The binder covers a patch of the Mycoplasma ribosome-associated translation inhibitor RaiA where strands meet helices. It is a 91-residue minibinder that rests its second helix across this surface and pairs its fourth strand with a target strand. All structures and binding effects here are model predictions, not experimental findings.

Target sequence: MEFVTVNYSLNQTYNVHKNVFTQIVDKVASNFKKELRITEEIQANVIKGGEDIEFIIEIAIDKTGDASKIILDFSKAIEERVVDIINSKPSNIQIKLTRRF

Starting binder: QDLFELLESLKESDEYKAAYKFLIKVIRKLLKAFGLNLNAKIRVKEKEKEKKDKKGKVERGIIELEADGKRYLIEYEIEGNKVTLPLNYLN

Structure prediction before any mutation:
């Protein structure tokens, strides 16, 4: 499944390729470049028959950073950008912290 | 803002004008999400009307956006009231 389908109104529908969502995660991460690094290819999976998106993101966090706060802020930023694009929250943002740097 | 200029360049019926207005709304949602200037200049670079998809008219093309001193090319597809952005070049 390659596209999220959005019913904008009763008779207007648009499709957004899943790669848009990996690009938005990269964009958000660039605002956190002192705090975190993305360490693997971002997985943006179209789910619920094309009506939703979910993420699996692997990161490293700065050794002096507050991991809980950074992950929360990063997740919230991603959520807000997804809402900007498709007018709904993604059902799942899974962030895996695997190392510090 | 630049939407009126795009619509004036079209020789298409009112249905196509509505589809382009909708396409521009979708593109502006993307601009907002990427933190880009919502007043970006928007031009149609290439336009192919019919695709060999049996029945419906399918228009494919490339939109050029100029935002924050950078140029972006976005492929699009319009089929009736449906707009598809198969690939995003906004980075």
């Amino acid at each position: 499944m390659e596209f999220v389908t959005v019913n904008y109104s009763l008779n207007q529908t648009y499709n957004v390729h899943k790669n848009v969502f990996t690009q938005i995660v990269d964009k958000v991460a660039s605002n956190f470049k002192k705090e975190l690094r993305i360490t693997e290819e971002i997985q943006a999976n179209v789910i619920k028959g094309g009506e939703d998106i979910e993420f699996i993101i692997e990161i490293a966090i700065d050794k002096t950073g507050d991991a809980s706060k950074i992950i929360l802020d990063f997740s919230k930023a991603i959520e807000e950008r997804v809402v900007d694009i498709i007018n709904s929250k993604p059902s799942n943002i899974q962030i895996k912290l695997t190392r510090r740097f | 803002q630049d939407l009126f200029e795009l619509l004036e360049s079209l020789k298409e019926s009112d249905e196509y004008k509505a589809a382009y207005k909708f396409l521009i709304k979708v593109i502006r949602k993307l601009l907002k999400a990427f933190g880009l200037n919502l007043n970006a200049k928007i031009r149609v670079k290439e336009k192919e009307k019919e695709k060999k998809d049996k029945k419906g008219k399918v228009e494919r093309g490339i939109i050029e956006l100029e935002a924050d001193g950078k140029r972006y090319l976005i492929e699009y597809e319009i089929e009736g009231n449906k707009v598809t952005l198969p690939l995003n070049y906004l980075n």

Each mutant is made from the reference, the best design so far, and compared with it. Replacements are always in the binder.

## Mutant 1

With K to Q at position 29 and F to V at position 34, the binder is predicted to lose much of its affinity. In helix 2, K29 touches target Y14 and hydrogen-bonds to target N87, while F34 lies against target V20, Q23, I24 and K27. The mutant has no reliable placement, and either replacement could be responsible.

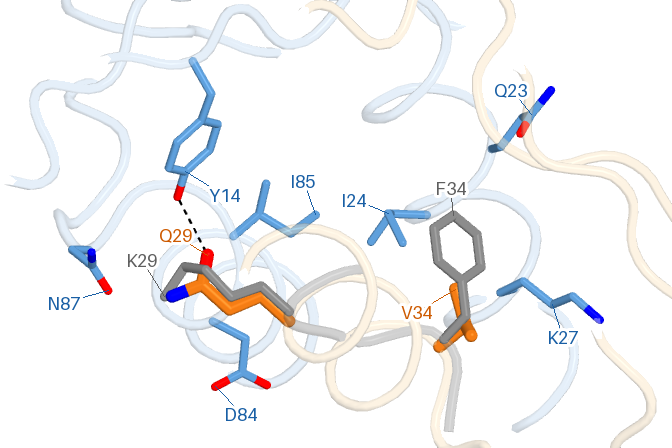
K to Q at 29 and F to V at 34, near target Y14, I24 and N87, with old side chains gray, new ones orange and target residues blue. Throughout, dashed lines are the polar contacts of just the one model drawn; the text goes by what most predictions agree on, which may be fewer bonds.

## Mutant 2

F changes to M at position 22 and A to K at position 33. The predicted outcome is a steep decline in binding. These helix 2 replacements remove the ring nestled against target Y8, Q12, T13 and Y14 and put a long, charged chain where a methyl group meets target I85. Either could explain why no dependable pose emerges.

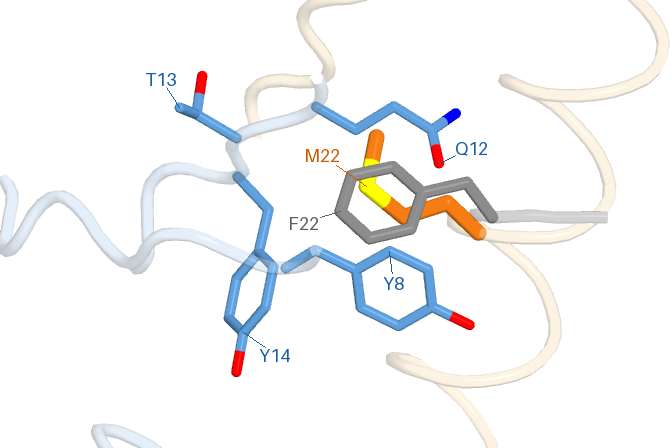
F to M at 22, with target Y8, Q12, T13 and Y14.

## Mutant 3

With F to N at position 22 alone, the modelled grip is looser than before. Asparagine touches and hydrogen-bonds to target Y8 but gives up the ring's other contacts. A small polar group seems a poor substitute for an aromatic face between tyrosines.

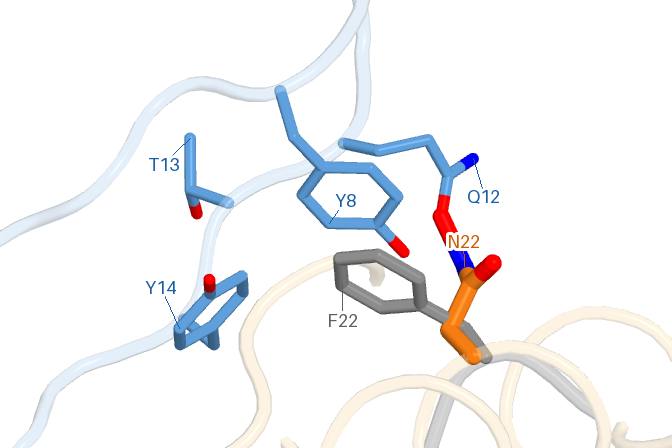
F to N at 22, with target Y8 and Y14.

## Mutant 4

The mutant with F to S at position 22 and L to Q at position 90 is expected to lose affinity heavily. It cannot be placed with confidence. Binder L90, in a loop, only grazes target Q23, so the missing ring is the likelier cause, though this pair cannot establish that.

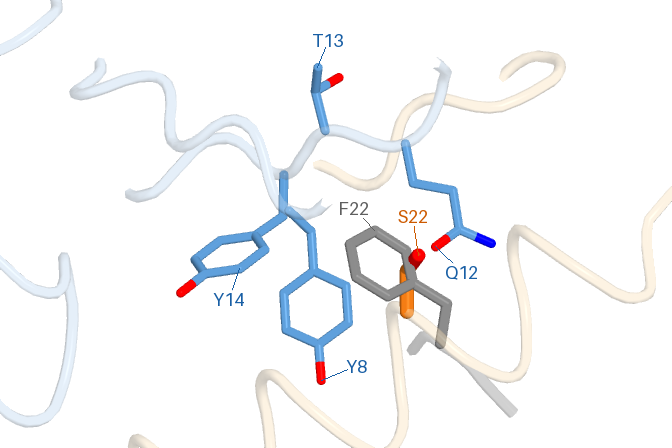
F to S at 22, with target Y8 and Y14.

## Mutant 5

L becomes N at position 30. The computed result is a large drop in binding. The helix 2 leucine rests on target I85, and without it the pose is uncertain. A polar amide probably suits this greasy spot badly.

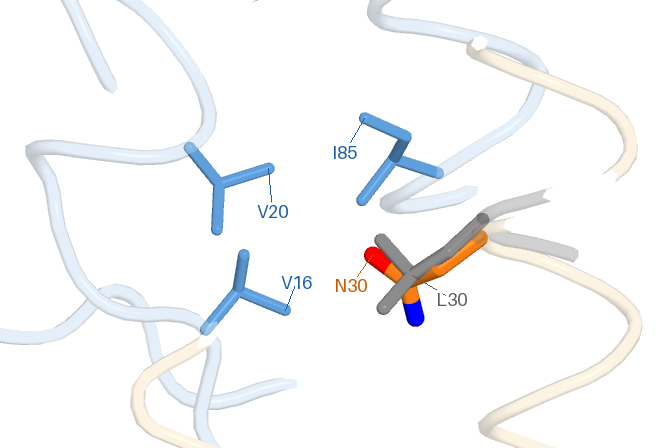
L to N at 30, with target V16, V20 and I85.

## Mutant 6

After P to S at position 86, the predicted grip is tighter, and this becomes the reference. Proline, in strand 4, skims target H17, while serine skims target F3 and N15. Binder V83 and L85 gain backbone hydrogen bonds to target N11 and T13 respectively, and binder K25 bonds to target Y8, though binder K29, L30 and N81 each lose a contact. Proline lacks a backbone NH and restricts the chain, so removing it plausibly helps the strands pair.

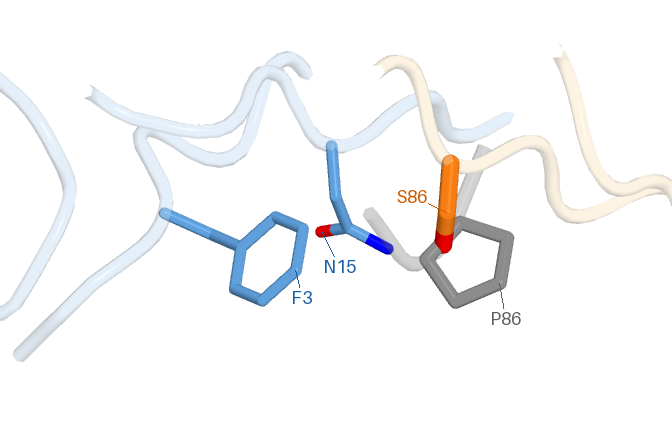
P to S at 86, with target F3 and N15 and the old binder overlaid on the new pose.

## Mutant 7

With K to L at position 29 and A to G at position 33, the binder should keep about the same predicted affinity. Leucine trades the hydrogen bond to target N87 for packing on target Y14, while glycine weakens the contact with target I85. Gains and losses may cancel, and neither replacement is kept.

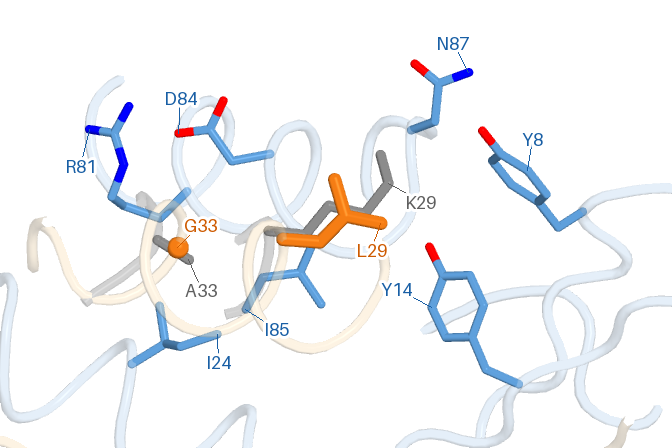
K to L at 29 and A to G at 33, with target Y14, I85 and N87.

## Mutant 8

L is replaced by V at position 85. Modelled binding improves, and the replacement is carried forward. Valine preserves strand 4's backbone pairing with target T13 and N15 but no longer packs on target Y14, which binder K29 now touches again. Its branched shape favors strands, and its smaller size may leave room for the lysine.

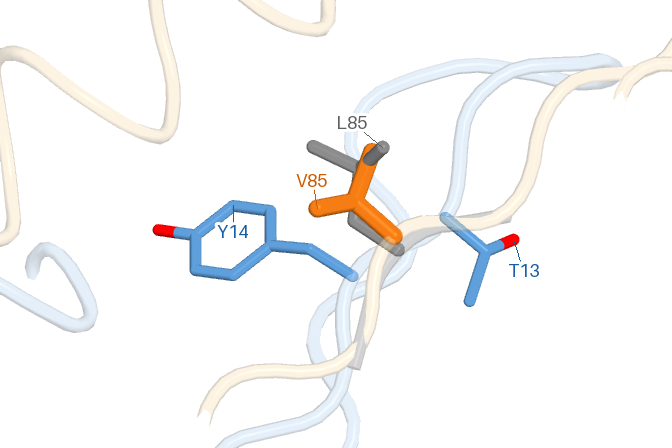
L to V at 85, with target T13 and Y14.

## Mutant 9

With K to R at position 29, the computed hold is looser. Arginine bonds to the backbone of target D84, abandoning the lysine's contacts with target Y14 and N87. The charge is unchanged, so shape probably matters here.

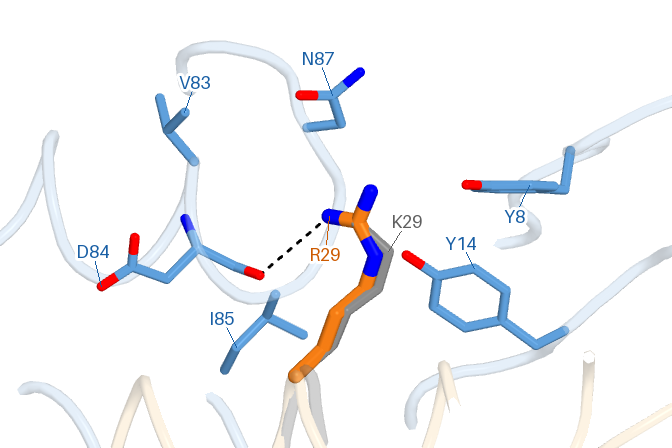
K to R at 29, with target Y14, D84 and N87.

## Mutant 10

The mutant with K to H at position 82 is predicted to match the reference's affinity and is not adopted. In strand 4, lysine only brushes target N11, and histidine brushes target L10 and N11, leaving little to gain or lose.

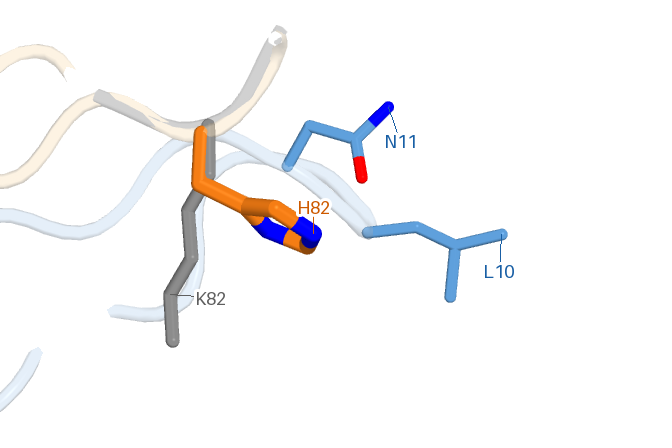
K to H at 82, with target L10 and N11.

## Mutant 11

K gives way to S at position 32. Predicted binding is essentially unchanged, and the reference stays. Helix 2 loses its salt bridge to target D84, while binder L30 and A33 gain packing on target I85 and I24, and binder D68 pairs with target K27. The original bridge may be dispensable, or these contacts may compensate.

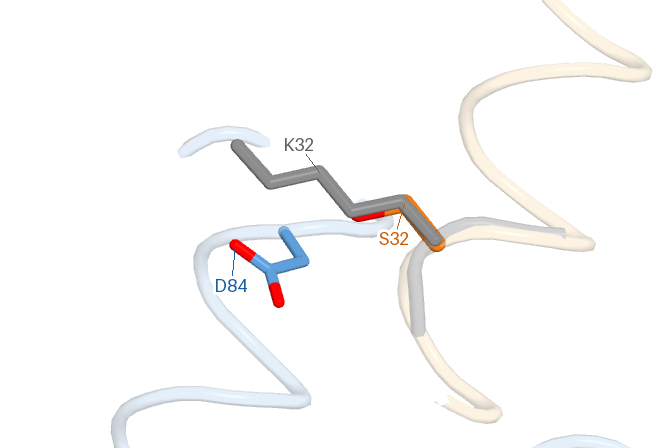
K to S at 32, with target D84.

## Mutant 12

With V to L at position 83, the modelled grip is far looser. Leucine reaches target Y14, but the pose shifts, and its strand 4 backbone bonds move from target N11 and T13 to T13 and N15. Binder T84 gains contacts, while binder K25, V85 and S86 lose hydrogen bonds. The longer side chain seems to disturb the strands' alignment.

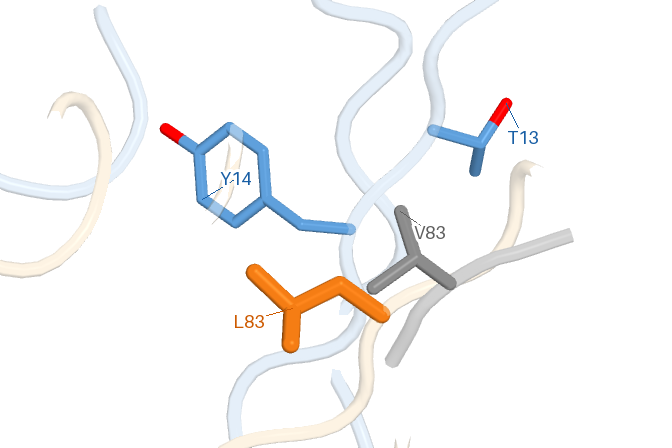
V to L at 83, with target T13 and Y14 and the old binder overlaid on the new pose.

## Mutant 13

The mutant with K to S at position 29 is expected to lose a great deal of affinity. Serine contacts neither target Y14 nor N87. Binder F22 also loses target Y14 and binder K25 its bond to target Y8, although binder L87 gains packing. Reaching Y14 with a hydrocarbon stretch, as lysine and leucine can, may be what counts.

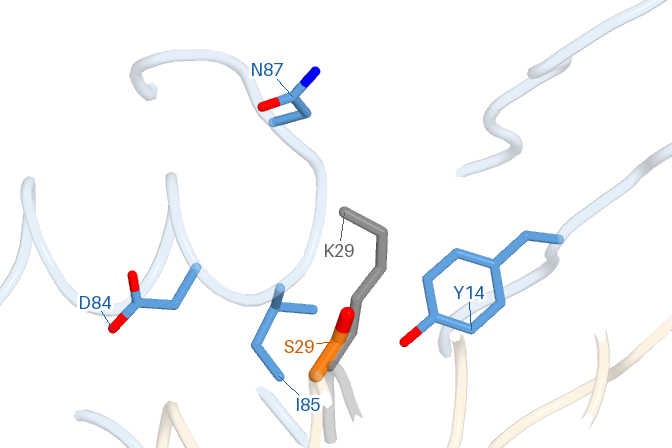
K to S at 29, with target Y14 and N87.

## Mutant 14

K changes to R at position 29 and E to K at position 50. The computed outcome is a decline. Arginine engages target Y8 and the backbone of target D84, again missing Y14 and N87. Binder position 50, in a loop, makes no lasting contact either way, so arginine is the likely cause, as in mutant 9.

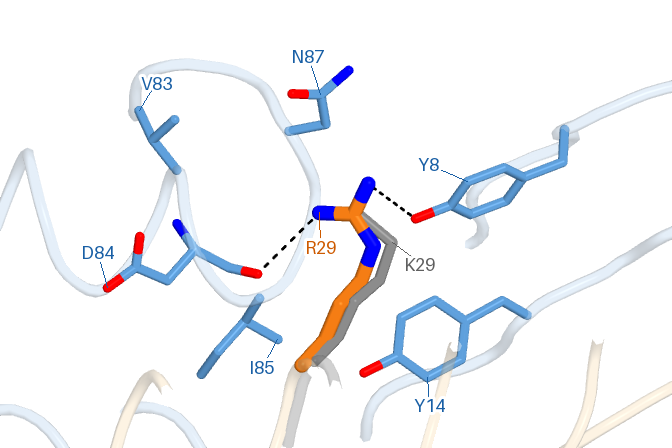
K to R at 29, with target Y8, Y14, D84 and N87.

## Mutant 15

With S to P at position 86, the predicted hold is much looser. The hydrogen bond that serine makes to target N15 in the reference disappears and the pose shifts. Some starting contacts return, but binder V83 loses its pairing with target N11 and binder K25 leaves target Y8. This supports the idea that proline hinders strand pairing.

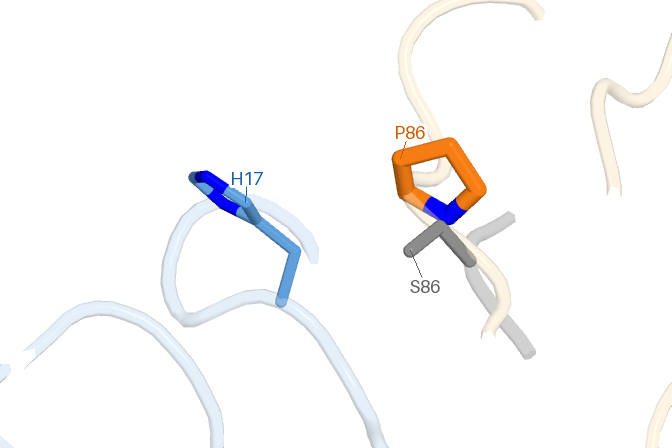
S to P at 86, with target H17 and the old binder overlaid on the new pose.

## Mutant 16

With E to P at position 48 and T to I at position 84, the binder is predicted to gain affinity and becomes the reference. Its loop position 48 has no stable target contact, and position 84 only grazes target T13 and N15, before and after. Binder L30 regains target I85, but the contacts do not explain which replacement helps or why.

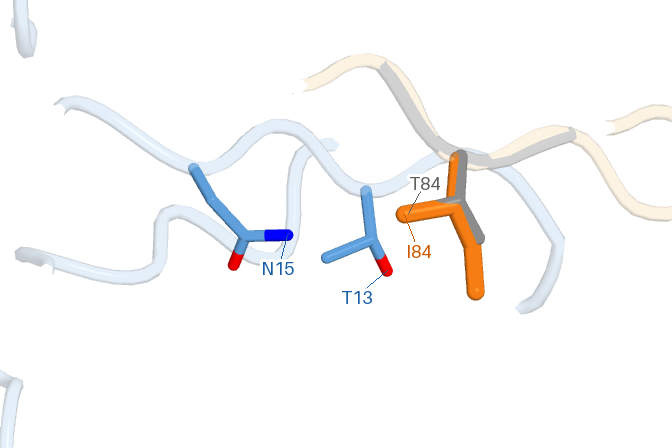
T to I at 84, with target T13 and N15.

## The resulting design

Mutant 16 is the best overall, carrying P48, I84, V85 and S86. It has a confidently modelled interface and is predicted to bind far better than the start.

Final binder: QDLFELLESLKESDEYKAAYKFLIKVIRKLLKAFGLNLNAKIRVKEKPKEKKDKKGKVERGIIELEADGKRYLIEYEIEGNKVIVSLNYLN

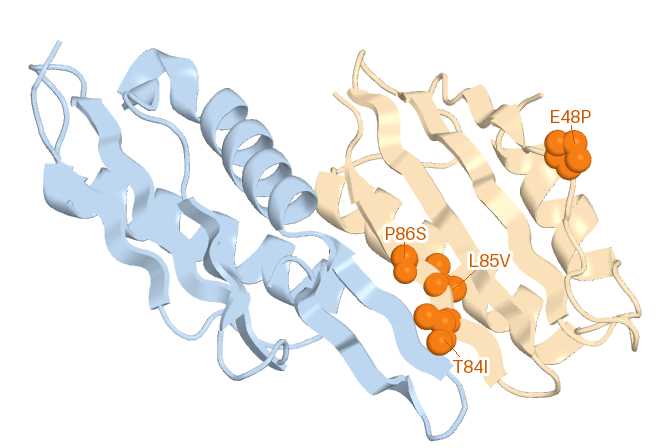
The final complex, with the target pale blue, the binder pale orange and side chains that differ from the start as orange spheres.

The predictions favor a binder strand that pairs with target N11, T13, N15 and H17 through the backbones of binder positions 83, 85 and 87. They prefer compact valines at 83 and 85 and serine at 86.

On helix 2, they favor an aromatic ring at 22 against target Y8 and Y14, lysine at 29 reaching target Y14 and N87, and a hydrophobic side chain at 30 against target I85. Binder K25 and F34 also sit in the interface, though neither is tested alone, while binder positions 32 and 82 tolerate the replacements tried. The models argue against proline at 86, leucine at 83, small polar residues at 22, 29 or 30, and arginine at 29.